The target is an HTH gntR-type domain-containing protein.

Target sequence: MNIAWNDSAPIYRQLKDKVVAMMLDGDLKAGEALPSVRQIAAEYQLNPITVSRAYQELADEELVEKRRGLGMYVTEGAREKLLASERDRFLKEEWPLVVERIQRLGLDFQKLVDRADKENK

Starting nanobody sequence, numbered sequentially rather than by an antibody scheme: QWQLVESGGGLVQAGGSLRLSCTASGFTFSKLNMGWYRQTAGNEREWVAFIDKDGDPDYADSVKGRFTISRDNAKNTVYLQMNSLKPEDTAVYYCAAVKMSDEAGREYWGQGTPVTVSS

All structures and changes in binding described here are predicted, not measured.

## Mutant 1

The binder's D102, in CDR3, makes a backbone hydrogen bond to target R53. Does the D102->I mutant hold on to the target more tightly?

Seemingly not; its predicted grip loosens sharply, and the starting design remains the parent sequence. No reliable bound arrangement emerges. Aspartate may help shape the loop or complement the positive arginine, roles that the branched, nonpolar isoleucine would fill poorly.

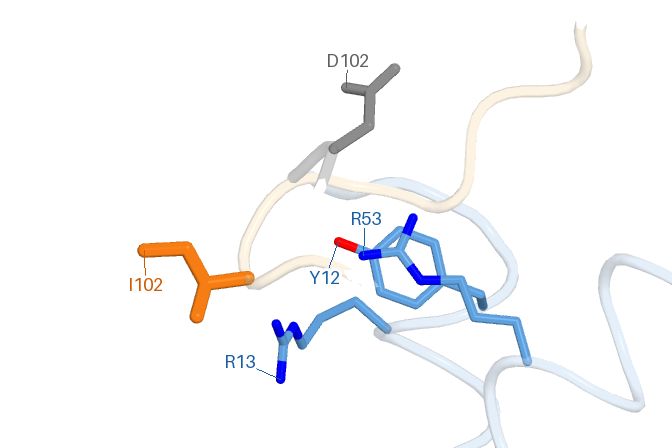
D102->I is overlaid on the parent's pose, with the old side chain gray, the new one orange, and target Y12, R13 and R53 blue. Throughout, dashed lines are the polar contacts of just the one model drawn; only those that persist from model to model count as bonds in the text.

## Mutant 2

K99, also in CDR3, hydrogen-bonds through its backbone to target R53. Is there any binding penalty from K99->W?

None; the prediction is a large bonus, and this mutant becomes the parent sequence. W99 keeps the same backbone bond and adds no contact, so the contacts do not explain the gain. Removing a positive charge near target R53 may help.

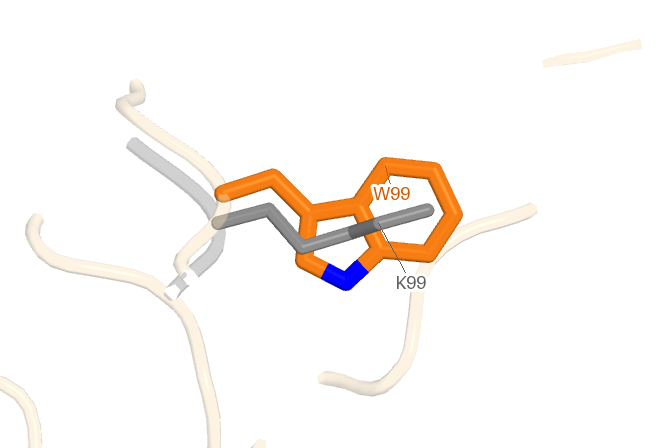
K99->W is shown with no target residue near enough to be drawn.

## Mutant 3

In CDR2, D58 lies against target R38 and forms a salt bridge with it. In CDR3, the D102 backbone bonds to target R53, while E107 hydrogen-bonds to target N47 and T50. Do D58->G, D102->Y and E107->R together make a better binder than the parent sequence?

No, they are predicted to make a much poorer one, and are dropped. The mutant cannot be placed on the target with confidence. Removing acidic groups and adding an arginine probably suits this positively charged surface badly, though no single replacement can be blamed.

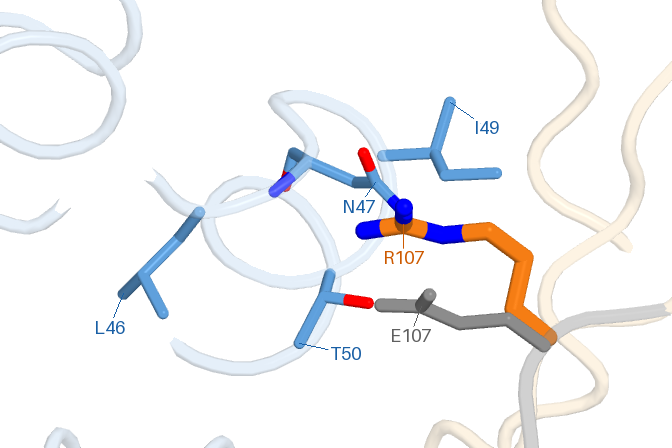
E107->R is overlaid on the parent's pose beside target L46, N47, I49 and T50.

## Mutant 4

D52 in CDR2 hydrogen-bonds to target Q56 and forms a salt bridge with target K66. The backbones of CDR3 residues M100 and E103 bond to target R53 and Y12, respectively. Is the combination of D52->N, M100->Q and E103->W bad news for binding?

Yes, very bad news in the prediction, so the parent sequence stands. The modelled complex is too uncertain to give contacts. Lost charge at binder position 52, greater polarity at 100 and extra bulk at 103 could each contribute.

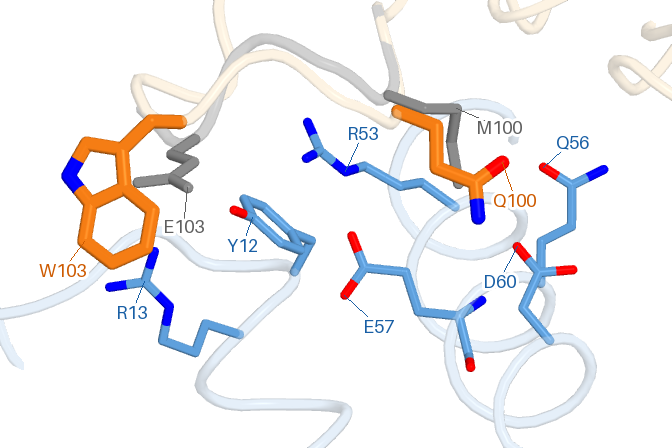
E103->W and M100->Q are overlaid on the parent's pose with target Y12, R13, R53, Q56, E57 and D60.

## Mutant 5

The binder's E103 meets target Y12 through a backbone hydrogen bond. What is the binding outcome of E103->Y alone?

A large predicted reduction, and the replacement is not kept. No dependable binding geometry is found. Tyrosine could in principle make the same backbone bond, so its bulky ring may be disturbing how this parent's CDR3 sits.

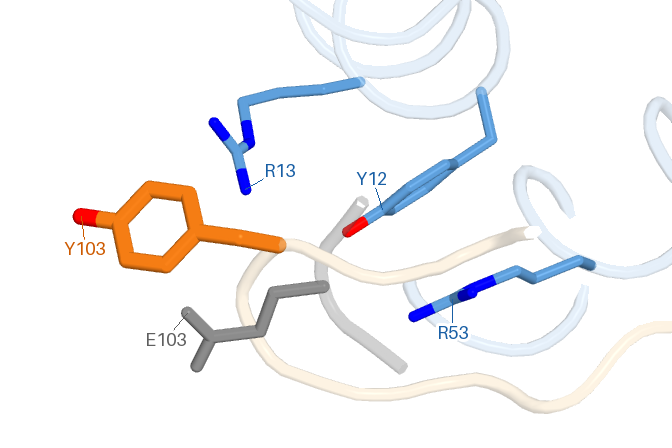
E103->Y is overlaid on the parent's pose near target Y12, R13 and R53.

## Mutant 6

M34 in CDR1 only grazes target I49. K53 in CDR2 rests against target Q56 and forms a salt bridge with target D60, and the binder's W99 has a backbone bond to target R53. Does a mutant with M34->L, K53->L and W99->S hold on more tightly?

Seemingly yes; predicted binding improves, and all three replacements enter the parent sequence. L34 and S99 keep their predecessors' contacts, while L53 stays against target Q56 without the salt bridge. Elsewhere, binder M100 gains contact with target E57, binder F50 loses target S52, and binder D52 loses target Q56.

The credit cannot be assigned to one replacement. Still, this combination evidently needs neither the bridge to target D60 nor tryptophan at binder position 99.

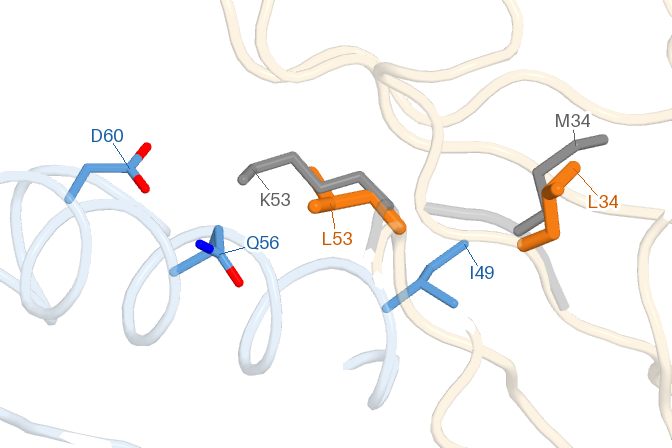
K53->L and M34->L are shown with target I49, Q56 and D60.

## Mutant 7

The backbone of binder E103 now bonds to target Y12 and R13. Does E103->K carry any binding penalty?

None is predicted, and no bonus either, so E103 stays. K103 retains the bond to target Y12 but not to R13. Tolerance of a charge reversal suggests that the backbone matters more here than the charge.

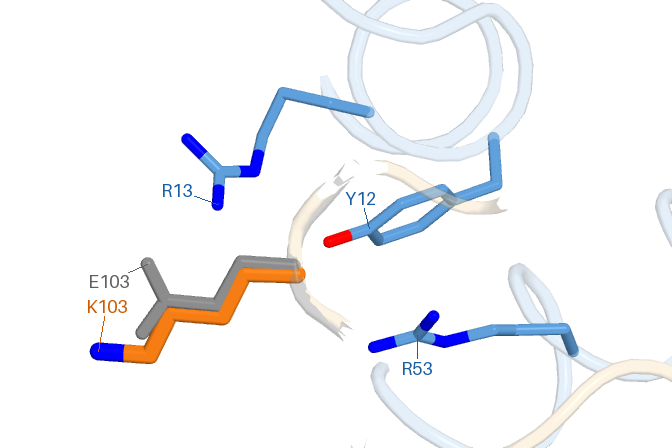
E103->K is shown with target Y12, R13 and R53.

## Mutant 8

D52 in CDR2 forms a salt bridge with target K66. Is the D52->G version a better binder than the parent sequence?

No, it is predicted to be poorer and is set aside. G52 makes no lasting contact with the target. The lost charge pair is the likely cause, and glycine may also make the loop more flexible.

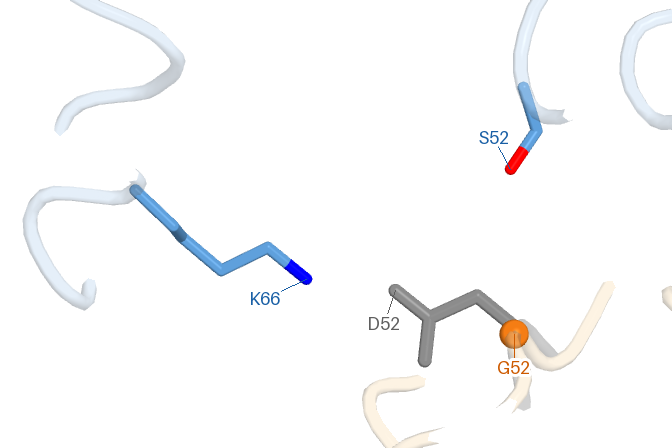
D52->G is shown with target S52 and K66.

## Mutant 9

N33 in CDR1 sits against target I49. Is N33->P bad news for binding?

Yes, predicted binding falls steeply, and the parent sequence is unchanged. P33 touches target S52 as well as I49, so lost contact is not the explanation. Proline restricts the backbone and lacks an amide hydrogen, which may distort this end of CDR1.

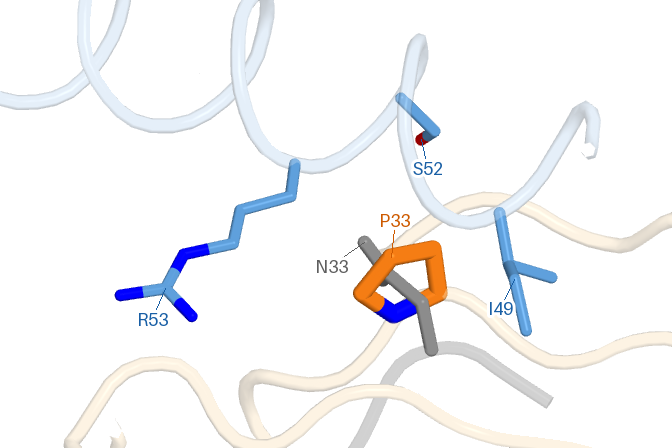
N33->P is shown with target I49, S52 and R53.

## Mutant 10

A104 in CDR3 just brushes target P10 and Y12. What does A104->M do to binding?

It brings no meaningful predicted shift and is not adopted. M104 touches the same residues just as lightly, suggesting an edge position where a longer side chain finds little to fill.

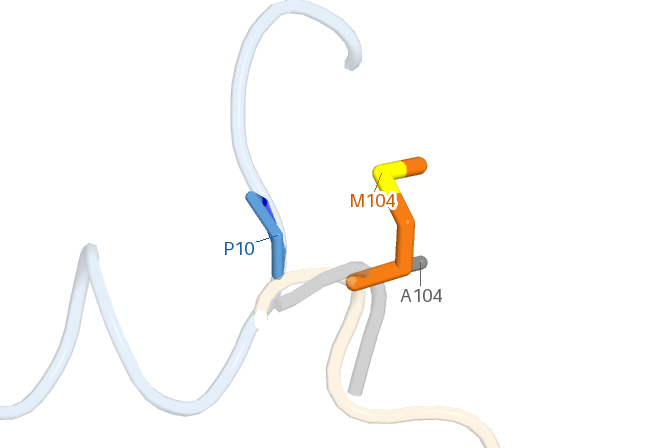
A104->M is shown with target P10.

## Mutant 11

D58 in CDR2 lies against target R38. Does the D58->E mutant grip the target more tightly?

Seemingly not; its predicted grip stays similar, and D58 remains. E58 only skims target R38, while binder Y37 gains contact with target P48 and binder F50 regains target S52. The charge is preserved, and these small shifts may cancel out.

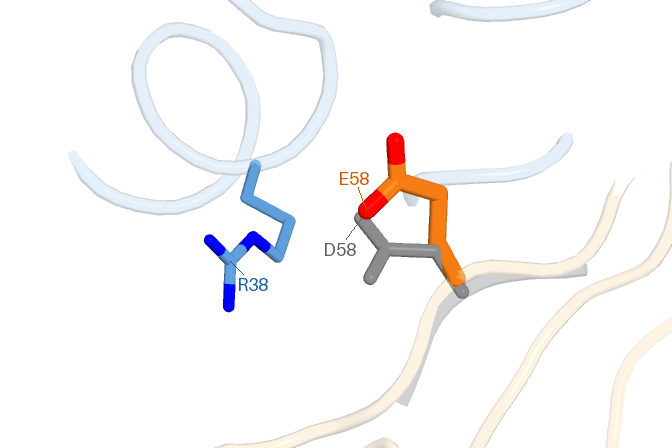
D58->E is shown with target R38.

## Mutant 12

D56 in CDR2 forms salt bridges with target K66 and R68. In CDR3, A96 scarcely reaches target I49, and E107 hydrogen-bonds to target N47 and T50. Is there a penalty for combining D56->E, A96->M and E107->L?

Yes, a heavy predicted penalty, and none is kept. No trustworthy complex is obtained. Leucine cannot make glutamate's side-chain hydrogen bonds, but the longer side chains at binder positions 56 and 96 could also be responsible.

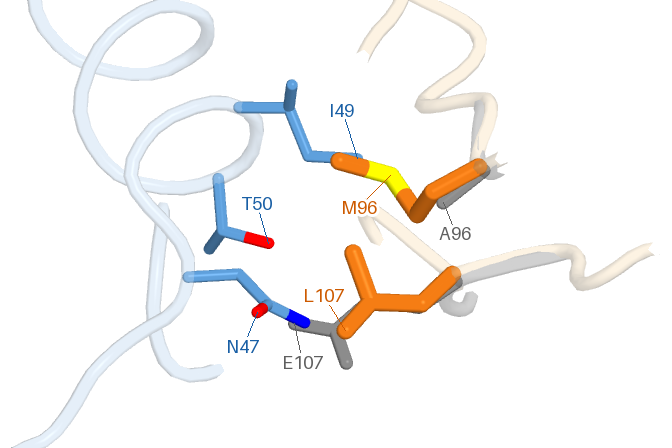
E107->L and A96->M are overlaid on the parent's pose with target N47, I49 and T50.

## Mutant 13

V98 in CDR3 nestles against target I49 and R53. Does V98->A give a better binder than the parent sequence?

No, the two are predicted to be on par, and V98 stays. A98 reaches target I49 but no longer R53. Binder N33 picks up target S52, while binder F50 loses target I49. Valine's extra methyl groups appear dispensable, perhaps because the neighbours adjust.

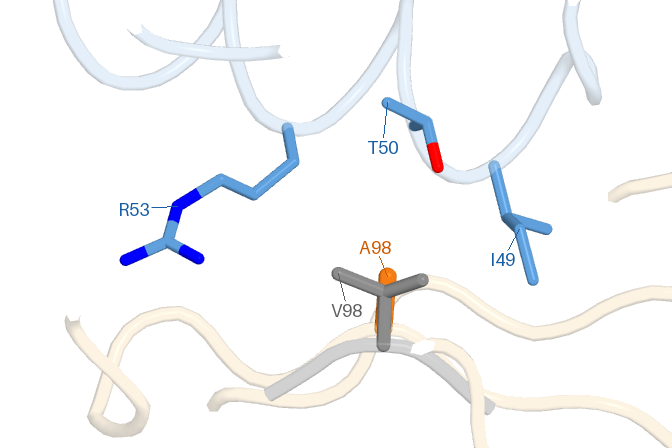
V98->A is shown with target I49, T50 and R53.

## Mutant 14

The binder's A104 has only glancing contact with target P10 and Y12. Is A104->Y bad news for binding?

No, the predicted news is neither good nor bad, and alanine is retained. Even the aromatic ring hardly engages those residues, supporting the idea that this position lies at the rim of the interface.

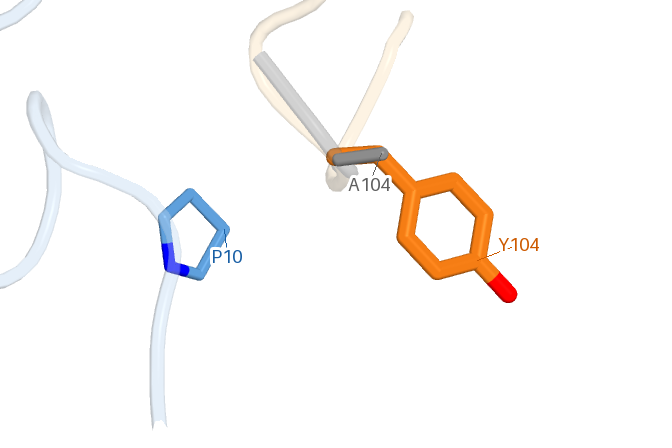
A104->Y is shown with target P10.

## Mutant 15

E103 in CDR3 makes backbone hydrogen bonds to target Y12 and R13. What is the binding outcome of E103->P?

No meaningful shift is predicted, so the parent sequence stands. P103 keeps the bond to target Y12 but not R13, and binder N33 gains a hydrogen bond to the backbone of target I49. Proline still has a carbonyl to accept a hydrogen bond, and its compact ring may fit where tyrosine's does not, although tyrosine is tested in an earlier parent.

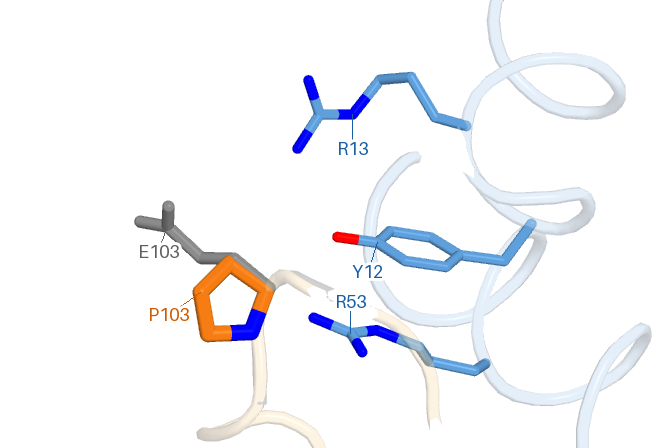
E103->P is shown with target Y12, R13 and R53.

## Mutant 16

The polar N33 in CDR1 leans on target I49. Does the N33->I mutant hold the target more tightly?

Seemingly yes; its predicted grip strengthens, and it becomes the parent sequence. I33 fits against target I49, S52 and R53, and binder F50 regains target S52. A nonpolar side chain probably matches this helix face better, and isoleucine supplies one without proline's backbone constraints.

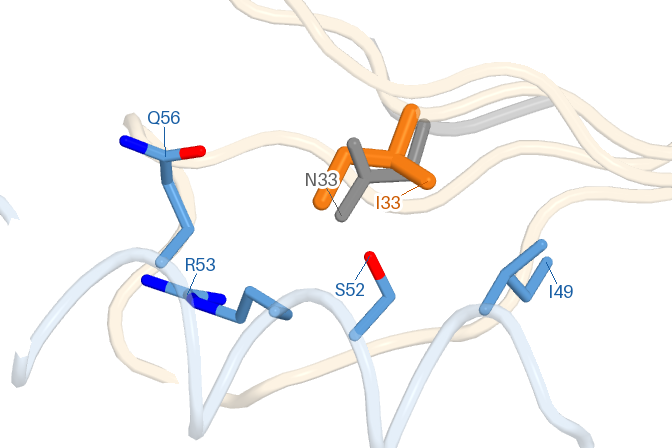
N33->I is shown with target I49, S52, R53 and Q56.

## Mutant 17

The binder's D102 still bonds through its backbone to target R53. Is there any binding penalty from D102->W?

Yes, a penalty is predicted, and D102 stays. W102 preserves its own bond, but binder M100 loses its backbone bond to target R53. Aspartate may therefore help hold the surrounding loop in register with that arginine.

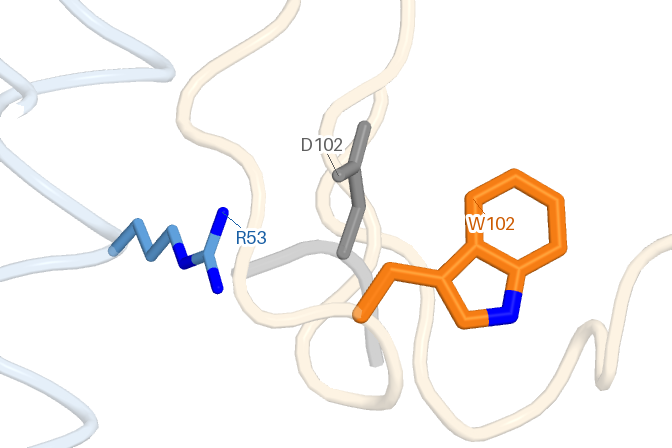
D102->W is shown with target R53.

## Mutant 18

Within CDR3, A96 grazes target I49, S99 makes a backbone bond to target R53, and G105 brushes target Y12 and R53. Is the version with A96->W, S99->Y and G105->Y a better binder than the parent sequence?

No, it is predicted to be far poorer and is discarded. Its position on the target is uncertain. Aromatic rings in place of small residues may crowd or reshape the loop. An earlier parent accepts tryptophan at 99, making 96 and 105 the likelier suspects, though neither is tested alone.

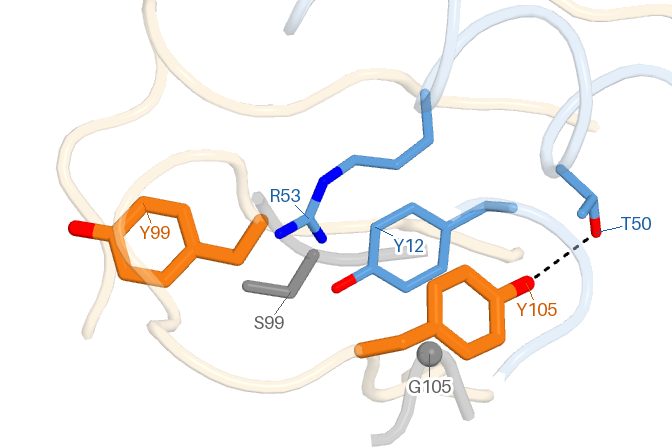
G105->Y and S99->Y are overlaid on the parent's pose with target Y12, T50 and R53.

## Mutant 19

Like binder S99 and M100, D102 offers its backbone to target R53. Is D102->L bad news for binding?

Yes, predicted binding weakens, and the replacement is left out. L102 keeps its backbone bond, but the one from binder M100 to target R53 disappears again. Isoleucine, tryptophan and leucine all fall short here, suggesting that aspartate's small size or negative charge supports the loop.

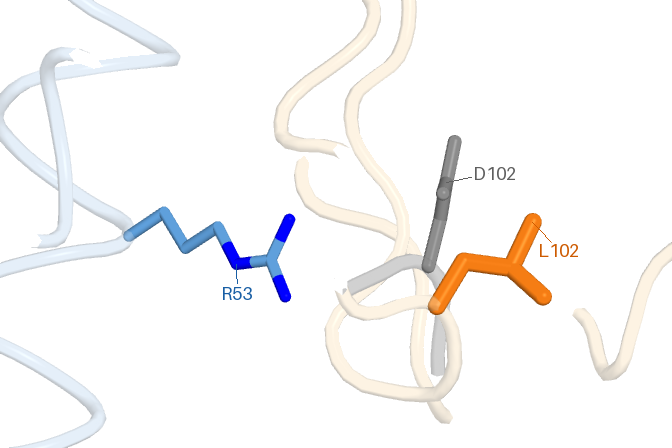
D102->L is shown with target R53.

## What this target wants

The best design overall is mutant 16, which carries N33->I, M34->L, K53->L and K99->S relative to the start. It is predicted to bind far better than the starting design, and its interface is modelled with confidence.

Final sequence: QWQLVESGGGLVQAGGSLRLSCTASGFTFSKLILGWYRQTAGNEREWVAFIDLDGDPDYADSVKGRFTISRDNAKNTVYLQMNSLKPEDTAVYYCAAVSMSDEAGREYWGQGTPVTVSS

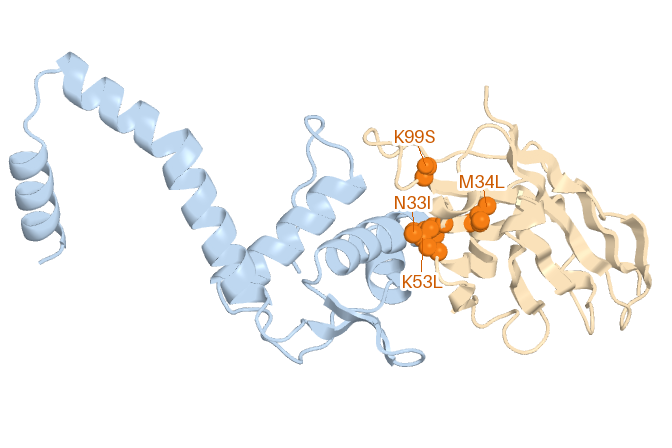
The whole final complex is shown with the target pale blue, the binder pale orange, and side chains that differ from the start as orange spheres.

The predictions favor nonpolar packing around target P48, I49 and S52, supplied by binder I33, F50 and V98 with framework Y37 and W47. Isoleucine is preferred at 33, and alanine also serves at 98. The aromatic residues in this patch are never varied, so their value is inferred from contacts.

They also favor acidic side chains facing the target's basic ones. Binder D52, D54 and D56 gather around target K66, with D56 also reaching target R68, and binder D58 and D61 face target R38. Binder E107 hydrogen-bonds to target N47 and T50 and looks worth keeping, although it is replaced only in combinations.

In CDR3, the predictions favor a loop that presents the backbone of positions 99, 100 and 102 to target R53, and that of 103 to target Y12. Aspartate suits 102, and an uncharged residue appears to suit 99. Position 103 tolerates lysine or proline, and 104 accepts larger side chains without benefit.

The binder changes to avoid, on these predictions, are proline at 33, glycine at 52, bulky nonpolar residues at 102, probably aromatic residues at 103, and several large rings added to CDR3 at once.